# Side-chain replacements in a nanobody against a CDGSH iron-sulfur domain protein

## The starting interface

The starting design was a 122-residue nanobody (VHH) directed at a CDGSH iron-sulfur domain-containing protein from Halobacteria. All structures and binding effects described here were computed, not measured.

Target: MARLVRHDATGPRKLEEDDIDSEKGNVAICQCGLAETYPFCDGTHRTTRDERADELYVYETDEDDVRARRVVEDVVCSDE

Starting design: QVQLQESGGGSVQAGGSLTLSCAASGYTEDILSVGWFRQAPGKENEGVAAISSGGYYTTYADSVKGRFTISRDNAKDTVYLRMNSLKPEDTAIYYCASLTYKRDSRSLRRYWGQGTQVTVSS

Backbone model:
Amino acid sequence: MARLVRHDATGPRKLEEDDIDSEKGNVAICQCGLAETYPFCDGTHRTTRDERADELYVYETDEDDVRARRVVEDVVCSDE
Amino acid sequence: QVQLQESGGGSVQAGGSLTLSCAASGYTEDILSVGWFRQAPGKENEGVAAISSGGYYTTYADSVKGRFTISRDNAKDTVYLRMNSLKPEDTAIYYCASLTYKRDSRSLRRYWGQGTQVTVSS
């Protein structure tokens, strides 16, 4: 499975000791790319569990405030 | 459904501070995160800060890092935005919004508050 994700950051997020959950002893890193608290997990990955392995997806908020996903059929690039 | 109510907006001189509150009610169990967004006159809505439902993870827009702090009172289902060192460019309507997971449809839904005005005069 694959997703197109917009990243606006141009530098790293540096993790500190305070980023480690003191009760659990770990830090949960977003691996789906969709978390509102990126780079940290907020559970948004649950919406990706039924993606098909051979599809490319993009997730966008629609007019009804639902974050919907769409299958990408093609990517067209232009010269700079 | 989730209902959100902002409070704490108002007018302040540049360099001043304000704290916004976002109280959540209704079905709050499936909230994944709460964020603050703002819209200045003639500008697009922009994300300001977000906090995970557990209250531990936070993120900020570059324009507010070091000045704004998002936090959560777990006992009251309330999220706060403490805004220090305010600038005229922070003038906007501030909205809180939740991102809620809908288990039945495996979809995400955003619920918005009504907005609260913040005005920073020079």
């Amino acid at each position: 499975m694959a997703r197109l994700v917009r990243h606006d950051a141009t530098g790293p997020r540096k993790l500190e000791e305070d980023d480690i959950d003191s009760e659990k002893g770990n830090v949960a890193i977003c691996q789906c790319g969709l978390a509102e608290t990126y780079p940290f997990c907020d559970g948004t990955h649950r919406t990706t569990r039924d993606e098909r392995a051979d599809e490319l997806y993009v997730y966008e908020t629609d007019e009804d405030d639902v974050r919907a996903r769409r299958v990408v059929e093609d990517v067209v690039c232009s010269d700079e | 459904q989730v209902q959100l109510q902002e409070s704490g907006g108002g007018s302040v001189q540049a360099g001043g501070s304000l704290t916004l509150s976002c109280a959540a009610s209704g079905y709050t169990e499936d909230i994944l995160s709460v964020g603050w967004f703002r819209q200045a006159p003639g500008k697009e809505n922009e994300g300001v800060a977000a906090i995970s439902s557990g209250g531990y993870y936070t993120t900020y827009a570059d324009s507010v890092k070091g000045r704004f702090t998002i936090s959560r009172d777990n006992a009251k289902d309330t999220v706060y935005l403490r805004m220090n060192s305010l600038k005229p460019e922070d003038t906007a309507i501030y909205y809180c919004a939740s991102l809620t997971y809908k288990r039945d449809s495996r979809s995400l839904r955003r619920y918005w508050g009504q907005g609260t005005q913040v005005t920073v005069s020079s």

Numbering runs sequentially along each chain and follows no antibody scheme. In CDR1, L32 rested on target residues D42, G43 and T44. In CDR2, Y56 lay along the target's D18 to D21 stretch, Y57 covered V27, A28 and F40, and T59 met T37. CDR3 reached target E36, R46, T47, D65 and R67, and framework W112 hydrogen-bonded to target D65.

## The surface around target E36 and D42

The first variant replaced L with R at position 99, where the CDR3 leucine had packed against target E36. With this replacement, the complex was predicted to be more stable, and the variant became the running best. R99 kept the packing, formed a salt bridge with E36, and hydrogen-bonded to target T44 and the L34 backbone. Pairing a positive side chain with the carboxylate probably outweighed the contacts lost between CDR3 and target D65 and R67.

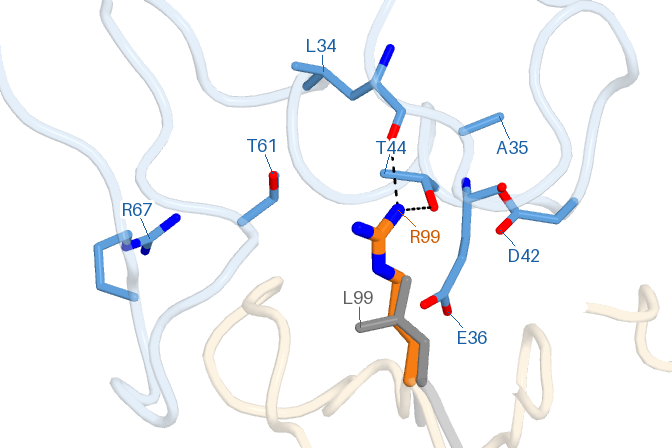
L to R at position 99 near target E36 and T44, with the old side chain gray, the new one orange and target residues blue. Dashes in these pictures mark polar contacts in a single prediction; the text follows the consensus of the predictions, so the two can differ.

Two CDR2 replacements followed, A to Y at position 50 and S to N at position 52. A50 had packed on target E36, while S52 only grazed T37, C41 and D42. The predicted result was a large loss of binding, and no reliable bound arrangement emerged. Both side chains grew, so crowding was plausible, but this variant could not separate their effects.

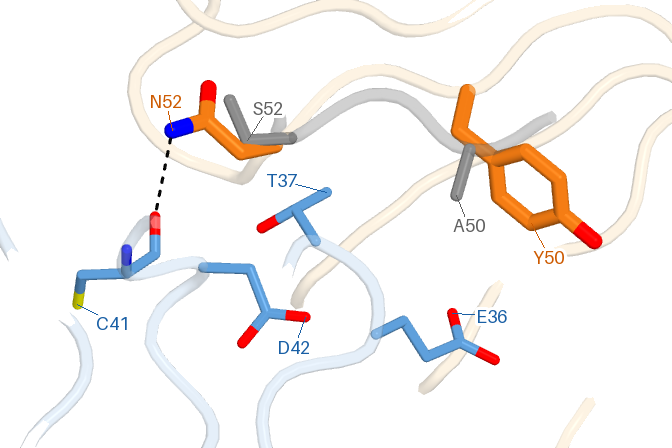
A to Y at position 50 and S to N at position 52, with target E36, T37, C41 and D42.

The next variant combined R to L at position 99 with R to V at position 106. R99 had held target E36, L34 and T44, and R106 had a backbone hydrogen bond to T47. Carrying both, the binder was predicted to attach less firmly. L99 kept only its packing on E36, and V106 lightly brushed target R46, T47 and D50. Losing the salt bridge probably mattered, as the first variant suggested, though the valine may have contributed.

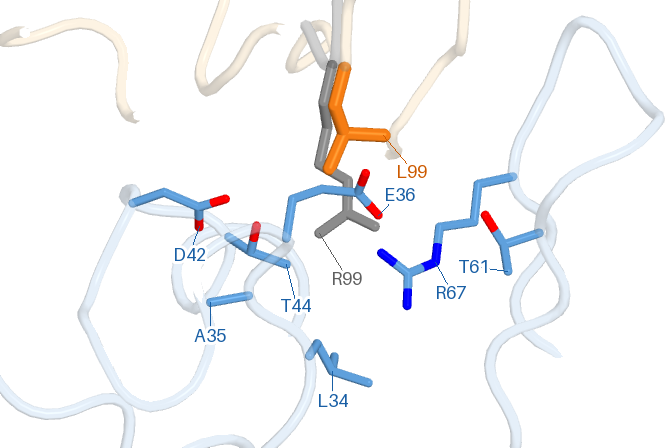
R to L at position 99, with target L34, E36 and T44.

S to L at position 52 was paired with Y to T at position 101. The serine had sat at the edge of target T37, C41 and D42, and the tyrosine had packed on R46 and T47. The pair was expected to weaken binding greatly, and the model could not place the binder with confidence. Added bulk at 52, the missing ring at 101, or both could have been responsible.

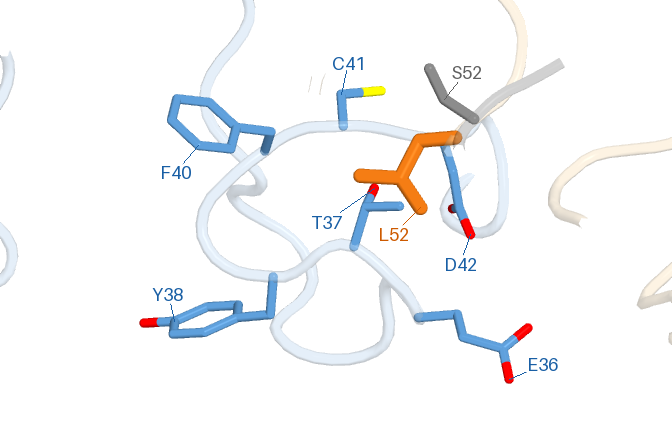
S to L at position 52, with target T37, C41 and D42.

Another variant made four replacements: L to Y at position 32, S to R at 33, R to Y at 99 and R to D at 103. L32 had packed on target D42 to T44, S33 had hydrogen-bonded to E36 and D42, R99 had paired with E36, and R103 had sat near the like-charged R46. In the prediction, this variant seemed to bind far less strongly than the running best, with no dependable placement. Any relief of repulsion at 103 was presumably outweighed by disruption around target E36 and D42.

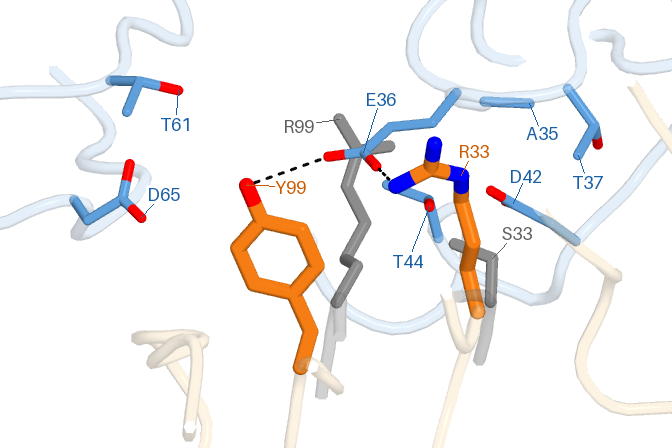
R to Y at position 99 and S to R at position 33, with target E36, D42 and T44.

## The target's A28 and T47 surfaces

Y to N at position 56 and Y to E at 57 came with Y to K at 101 and L to G at 108. The three tyrosines had contacted, respectively, target D18 to D21, the V27/A28/F40 patch, and R46 and T47; L108 had packed on T44 and T47. Predicted binding was severely impaired, and no credible complex formed. Removing so much packing surface at once was a likely cause, with no single replacement identifiable.

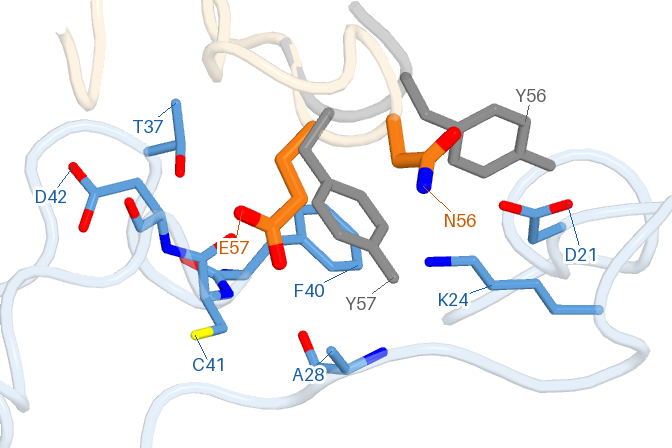
Y to E at position 57 and Y to N at position 56, with target D21, A28 and F40.

Y to V at position 57 was then made alone. The tyrosine had covered target V27, A28 and F40 and hydrogen-bonded to the A28 backbone. With valine there, the complex was computed to be much less stable, and its geometry was unresolved. Hydrophobic character alone was apparently insufficient, since valine lacks both the ring's reach and the hydroxyl.

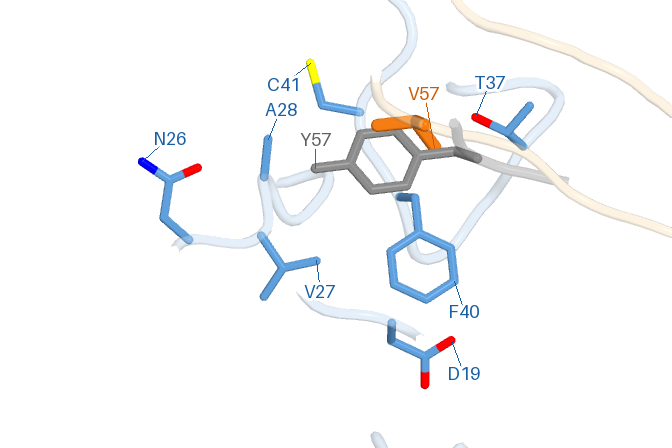
Y to V at position 57, with target V27, A28 and F40.

The following variant carried S to N at position 33, A to Y at 50, Y to F at 101 and R to L at 106. S33 had hydrogen-bonded to target E36 and D42, A50 had packed on E36, Y101 had rested on R46 and T47, and the R106 backbone had bonded to T47. The predicted result was an improvement in binding, and all four were carried forward. N33 bonded to target D42 and F101 packed on T47, while Y50 and L106 made only glancing contacts. These contacts did not explain the gain, and no replacement could be credited individually.

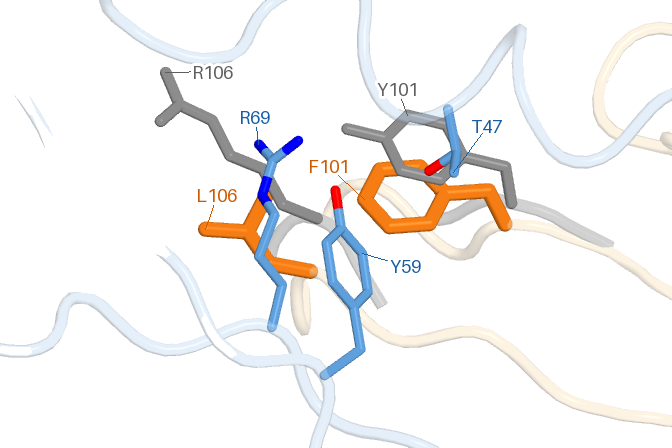
R to L at position 106 and Y to F at position 101, with target T47, Y59 and R69.

S to N at position 52 returned as a single replacement, at a serine that only skimmed target D42. Carrying it, the binder was predicted to attach far less firmly and found no convincing position. Because binder Y50 had proved acceptable, this implicated N52 in the earlier double variant. Together with the leucine variant, it suggested little room at position 52.

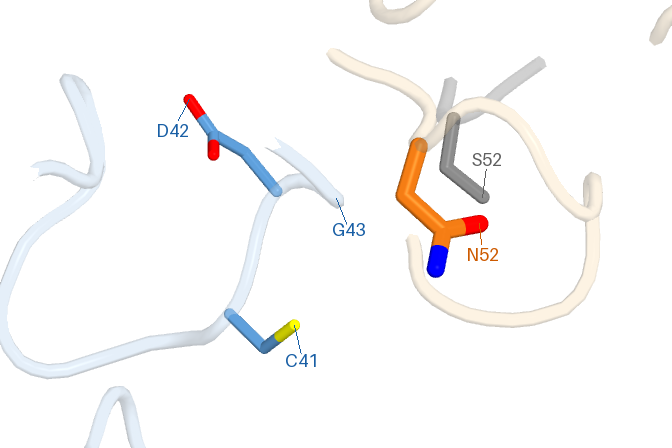
S to N at position 52, with target C41, D42 and G43.

L to V at position 108 shortened a side chain that had packed on target T47. This was expected to leave binding about as it was, and the running best kept its leucine. V108 still met T47, and it also packed on and made a backbone hydrogen bond with target V66. Either aliphatic residue appeared adequate here.

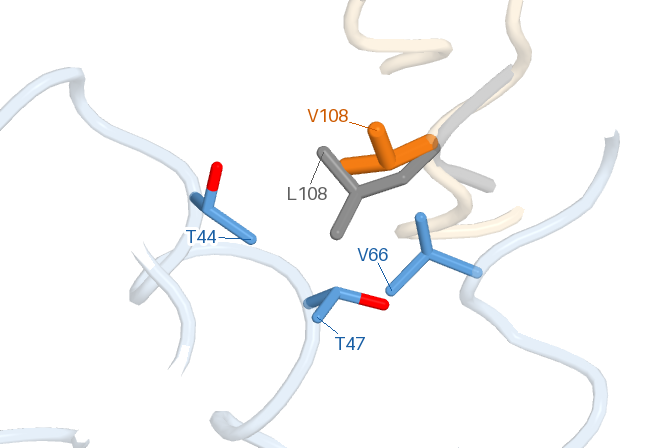
L to V at position 108, with target T44, T47 and V66.

## CDR2 and its partner loops

Y to W at position 56 was combined with Y to R at position 57. In the running best, Y56 no longer had a steady target contact, and Y57 packed on target A28. The modelled variant seemed to bind much less strongly than the running best. W56 lay on target A28 and C41, and R57 on F40. Arginine was probably a poor substitute on this nonpolar patch, although the tryptophan's effect was not isolated.

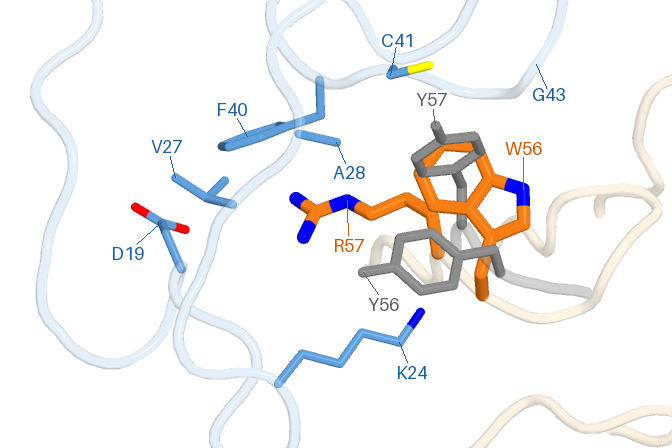
Y to R at position 57 and Y to W at position 56, with target A28, F40 and C41.

Y to R at position 56 came next, with S to N at position 105; neither old residue had a consistent partner on the target. Predicted binding was improved, and this variant became the running best. R56 packed on target D21, and N105 made a backbone hydrogen bond to R67. A positive charge plausibly suited the acidic stretch around D21, but no salt bridge was seen, and either replacement could have supplied the gain.

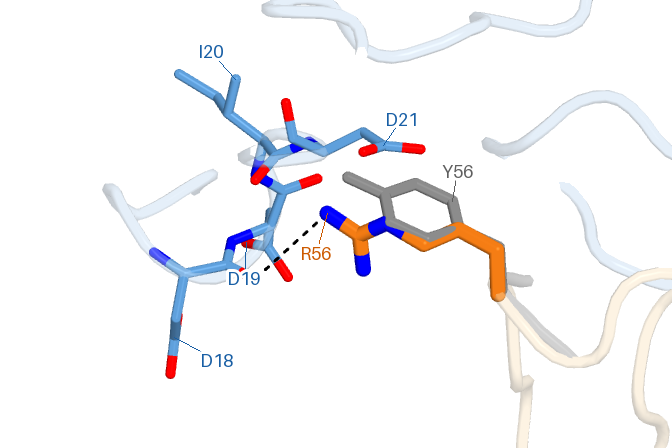
Y to R at position 56, with target D18, D19, I20 and D21.

A further variant carried Y to F at position 57, R to K at 99, F to L at 101 and R to Y at 110. Y57 had packed on its patch and bonded to the target A28 backbone, both arginines had formed salt bridges with target E36, and F101 had packed on R46. With these replacements, the complex was predicted to be far less stable, and no trustworthy arrangement was found. Removing a hydroxyl, a ring and two guanidinium groups probably weakened several anchors together.

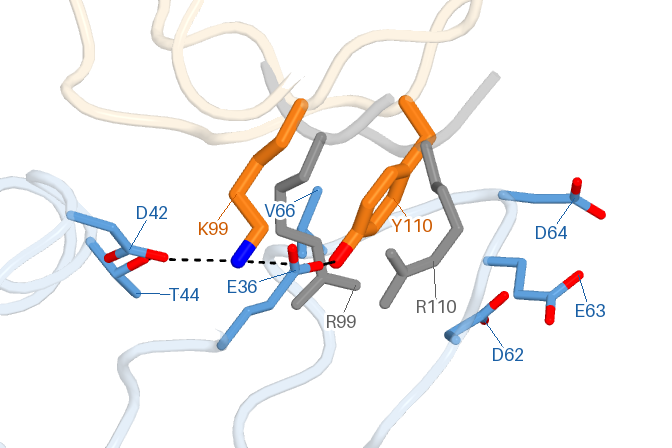
R to K at position 99 and R to Y at position 110, with target E36, D42 and D64.

N to K at position 33 and Y to F at 50 accompanied Y to R at 57 and L to F at 108. N33 had bonded to target E36 and D42, Y50 had packed on E36, Y57 had covered V27, A28 and F40, and L108 had met T44 and T47. The computed result was a severe loss of binding, without a well-defined complex. Losing Y57 was one likely contributor, given the valine variant, but the other replacements remained confounded with it.

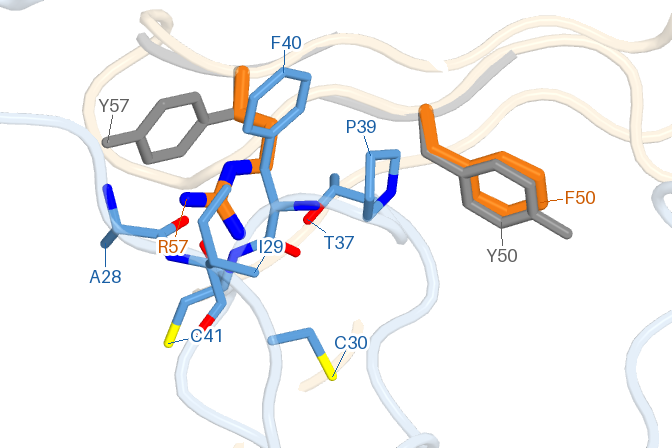
Y to R at position 57 and Y to F at position 50, with target A28, T37 and F40.

## Packing between target E36 and D50

L to I at position 106 altered a residue that had packed on target R49 and D50 and made a backbone hydrogen bond to T47. Carrying isoleucine, the binder was predicted to attach less firmly. I106 kept the hydrogen bond and packed on target T47, D50 and R67, but not R49. Branching closer to the backbone may have fitted less well, though the contacts offered no clear explanation.

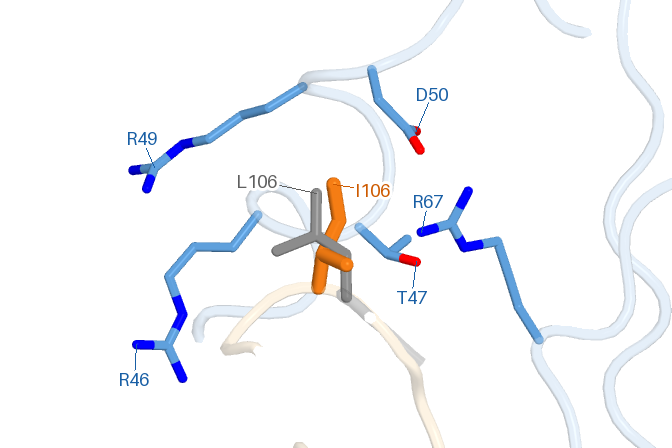
L to I at position 106, with target T47, R49, D50 and R67.

L to P at position 32 replaced the CDR1 residue lying against target G43 and T44. It was expected to weaken binding sharply, and the binder's placement became uncertain. Proline has less reach, lacks an amide hydrogen and restricts the backbone, any of which could have disturbed this contact.

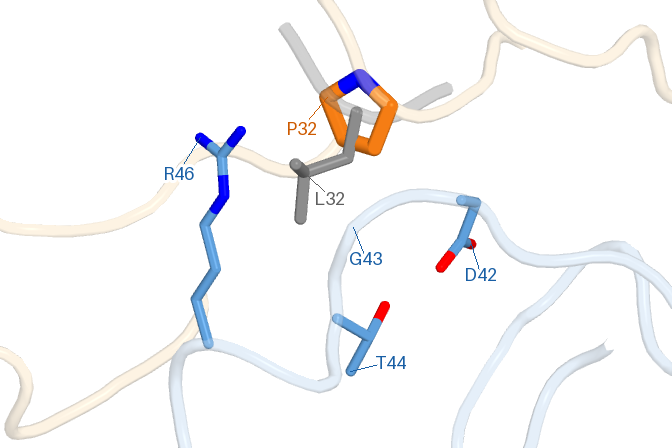
L to P at position 32, with target D42, G43 and T44.

L to G at position 106 removed the side chain that packed on target R49 and D50. The modelled variant seemed to bind far less strongly than the running best. G106 retained only the backbone hydrogen bond to target T47. The leucine's packing therefore probably mattered, although glycine may also have loosened CDR3.

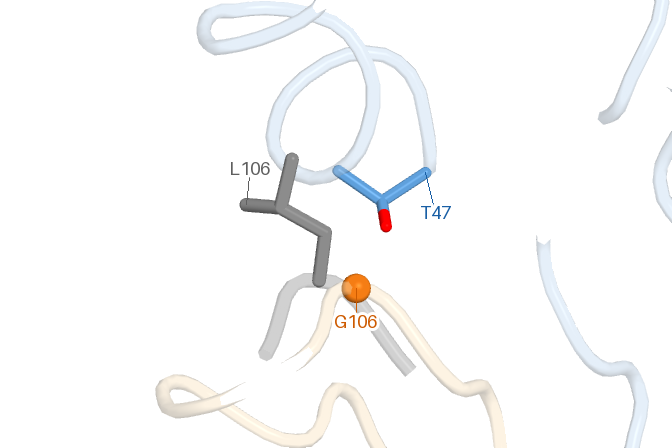
L to G at position 106, with target T47.

Y to D at position 50 exchanged a ring that had packed on target E36. Predicted binding was heavily impaired, and no bound geometry could be assigned reliably. Both alanine and tyrosine had been accommodated here, so repulsion between the aspartate and E36 was a likelier cause than size.

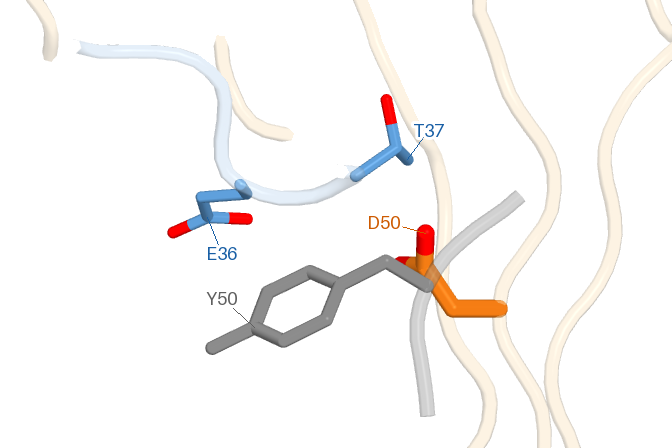
Y to D at position 50, with target E36 and T37.

## The overall interface

The best design overall was the variant that introduced R56 and N105, and it also carried N33, Y50, R99, F101 and L106. It was predicted to bind far better than the starting design, with moderate confidence in the modelled interface.

Final design: QVQLQESGGGSVQAGGSLTLSCAASGYTEDILNVGWFRQAPGKENEGVAYISSGGRYTTYADSVKGRFTISRDNAKDTVYLRMNSLKPEDTAIYYCASRTFKRDNLSLRRYWGQGTQVTVSS

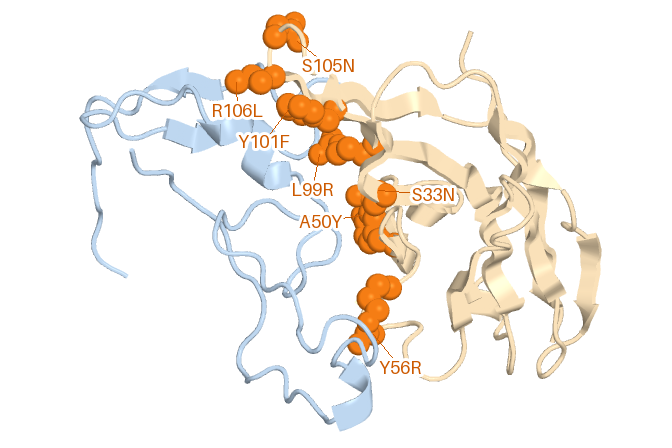
The final complex, with the target pale blue, the binder pale orange and side chains that differ from the start as orange spheres.

The predictions favored positive and polar groups around target E36 and D42. Arginine at binder position 99 had the clearest support, alongside the R110 salt bridge, the N33 hydrogen bonds and an uncharged residue at 50. They also favored tyrosine at 57 on the target's V27/A28/F40 patch, leucine at 32 against G43 and T44, and leucine at 106 against R49 and D50. Position 108 accepted leucine or valine. A ring at 101, R56 and N105 were supported only in combination with other replacements.

The predictions argued against a negative charge at binder position 50, enlarging S52, proline at 32, and isoleucine or glycine at 106. Every variant that gave up Y57 was also predicted to bind much more weakly.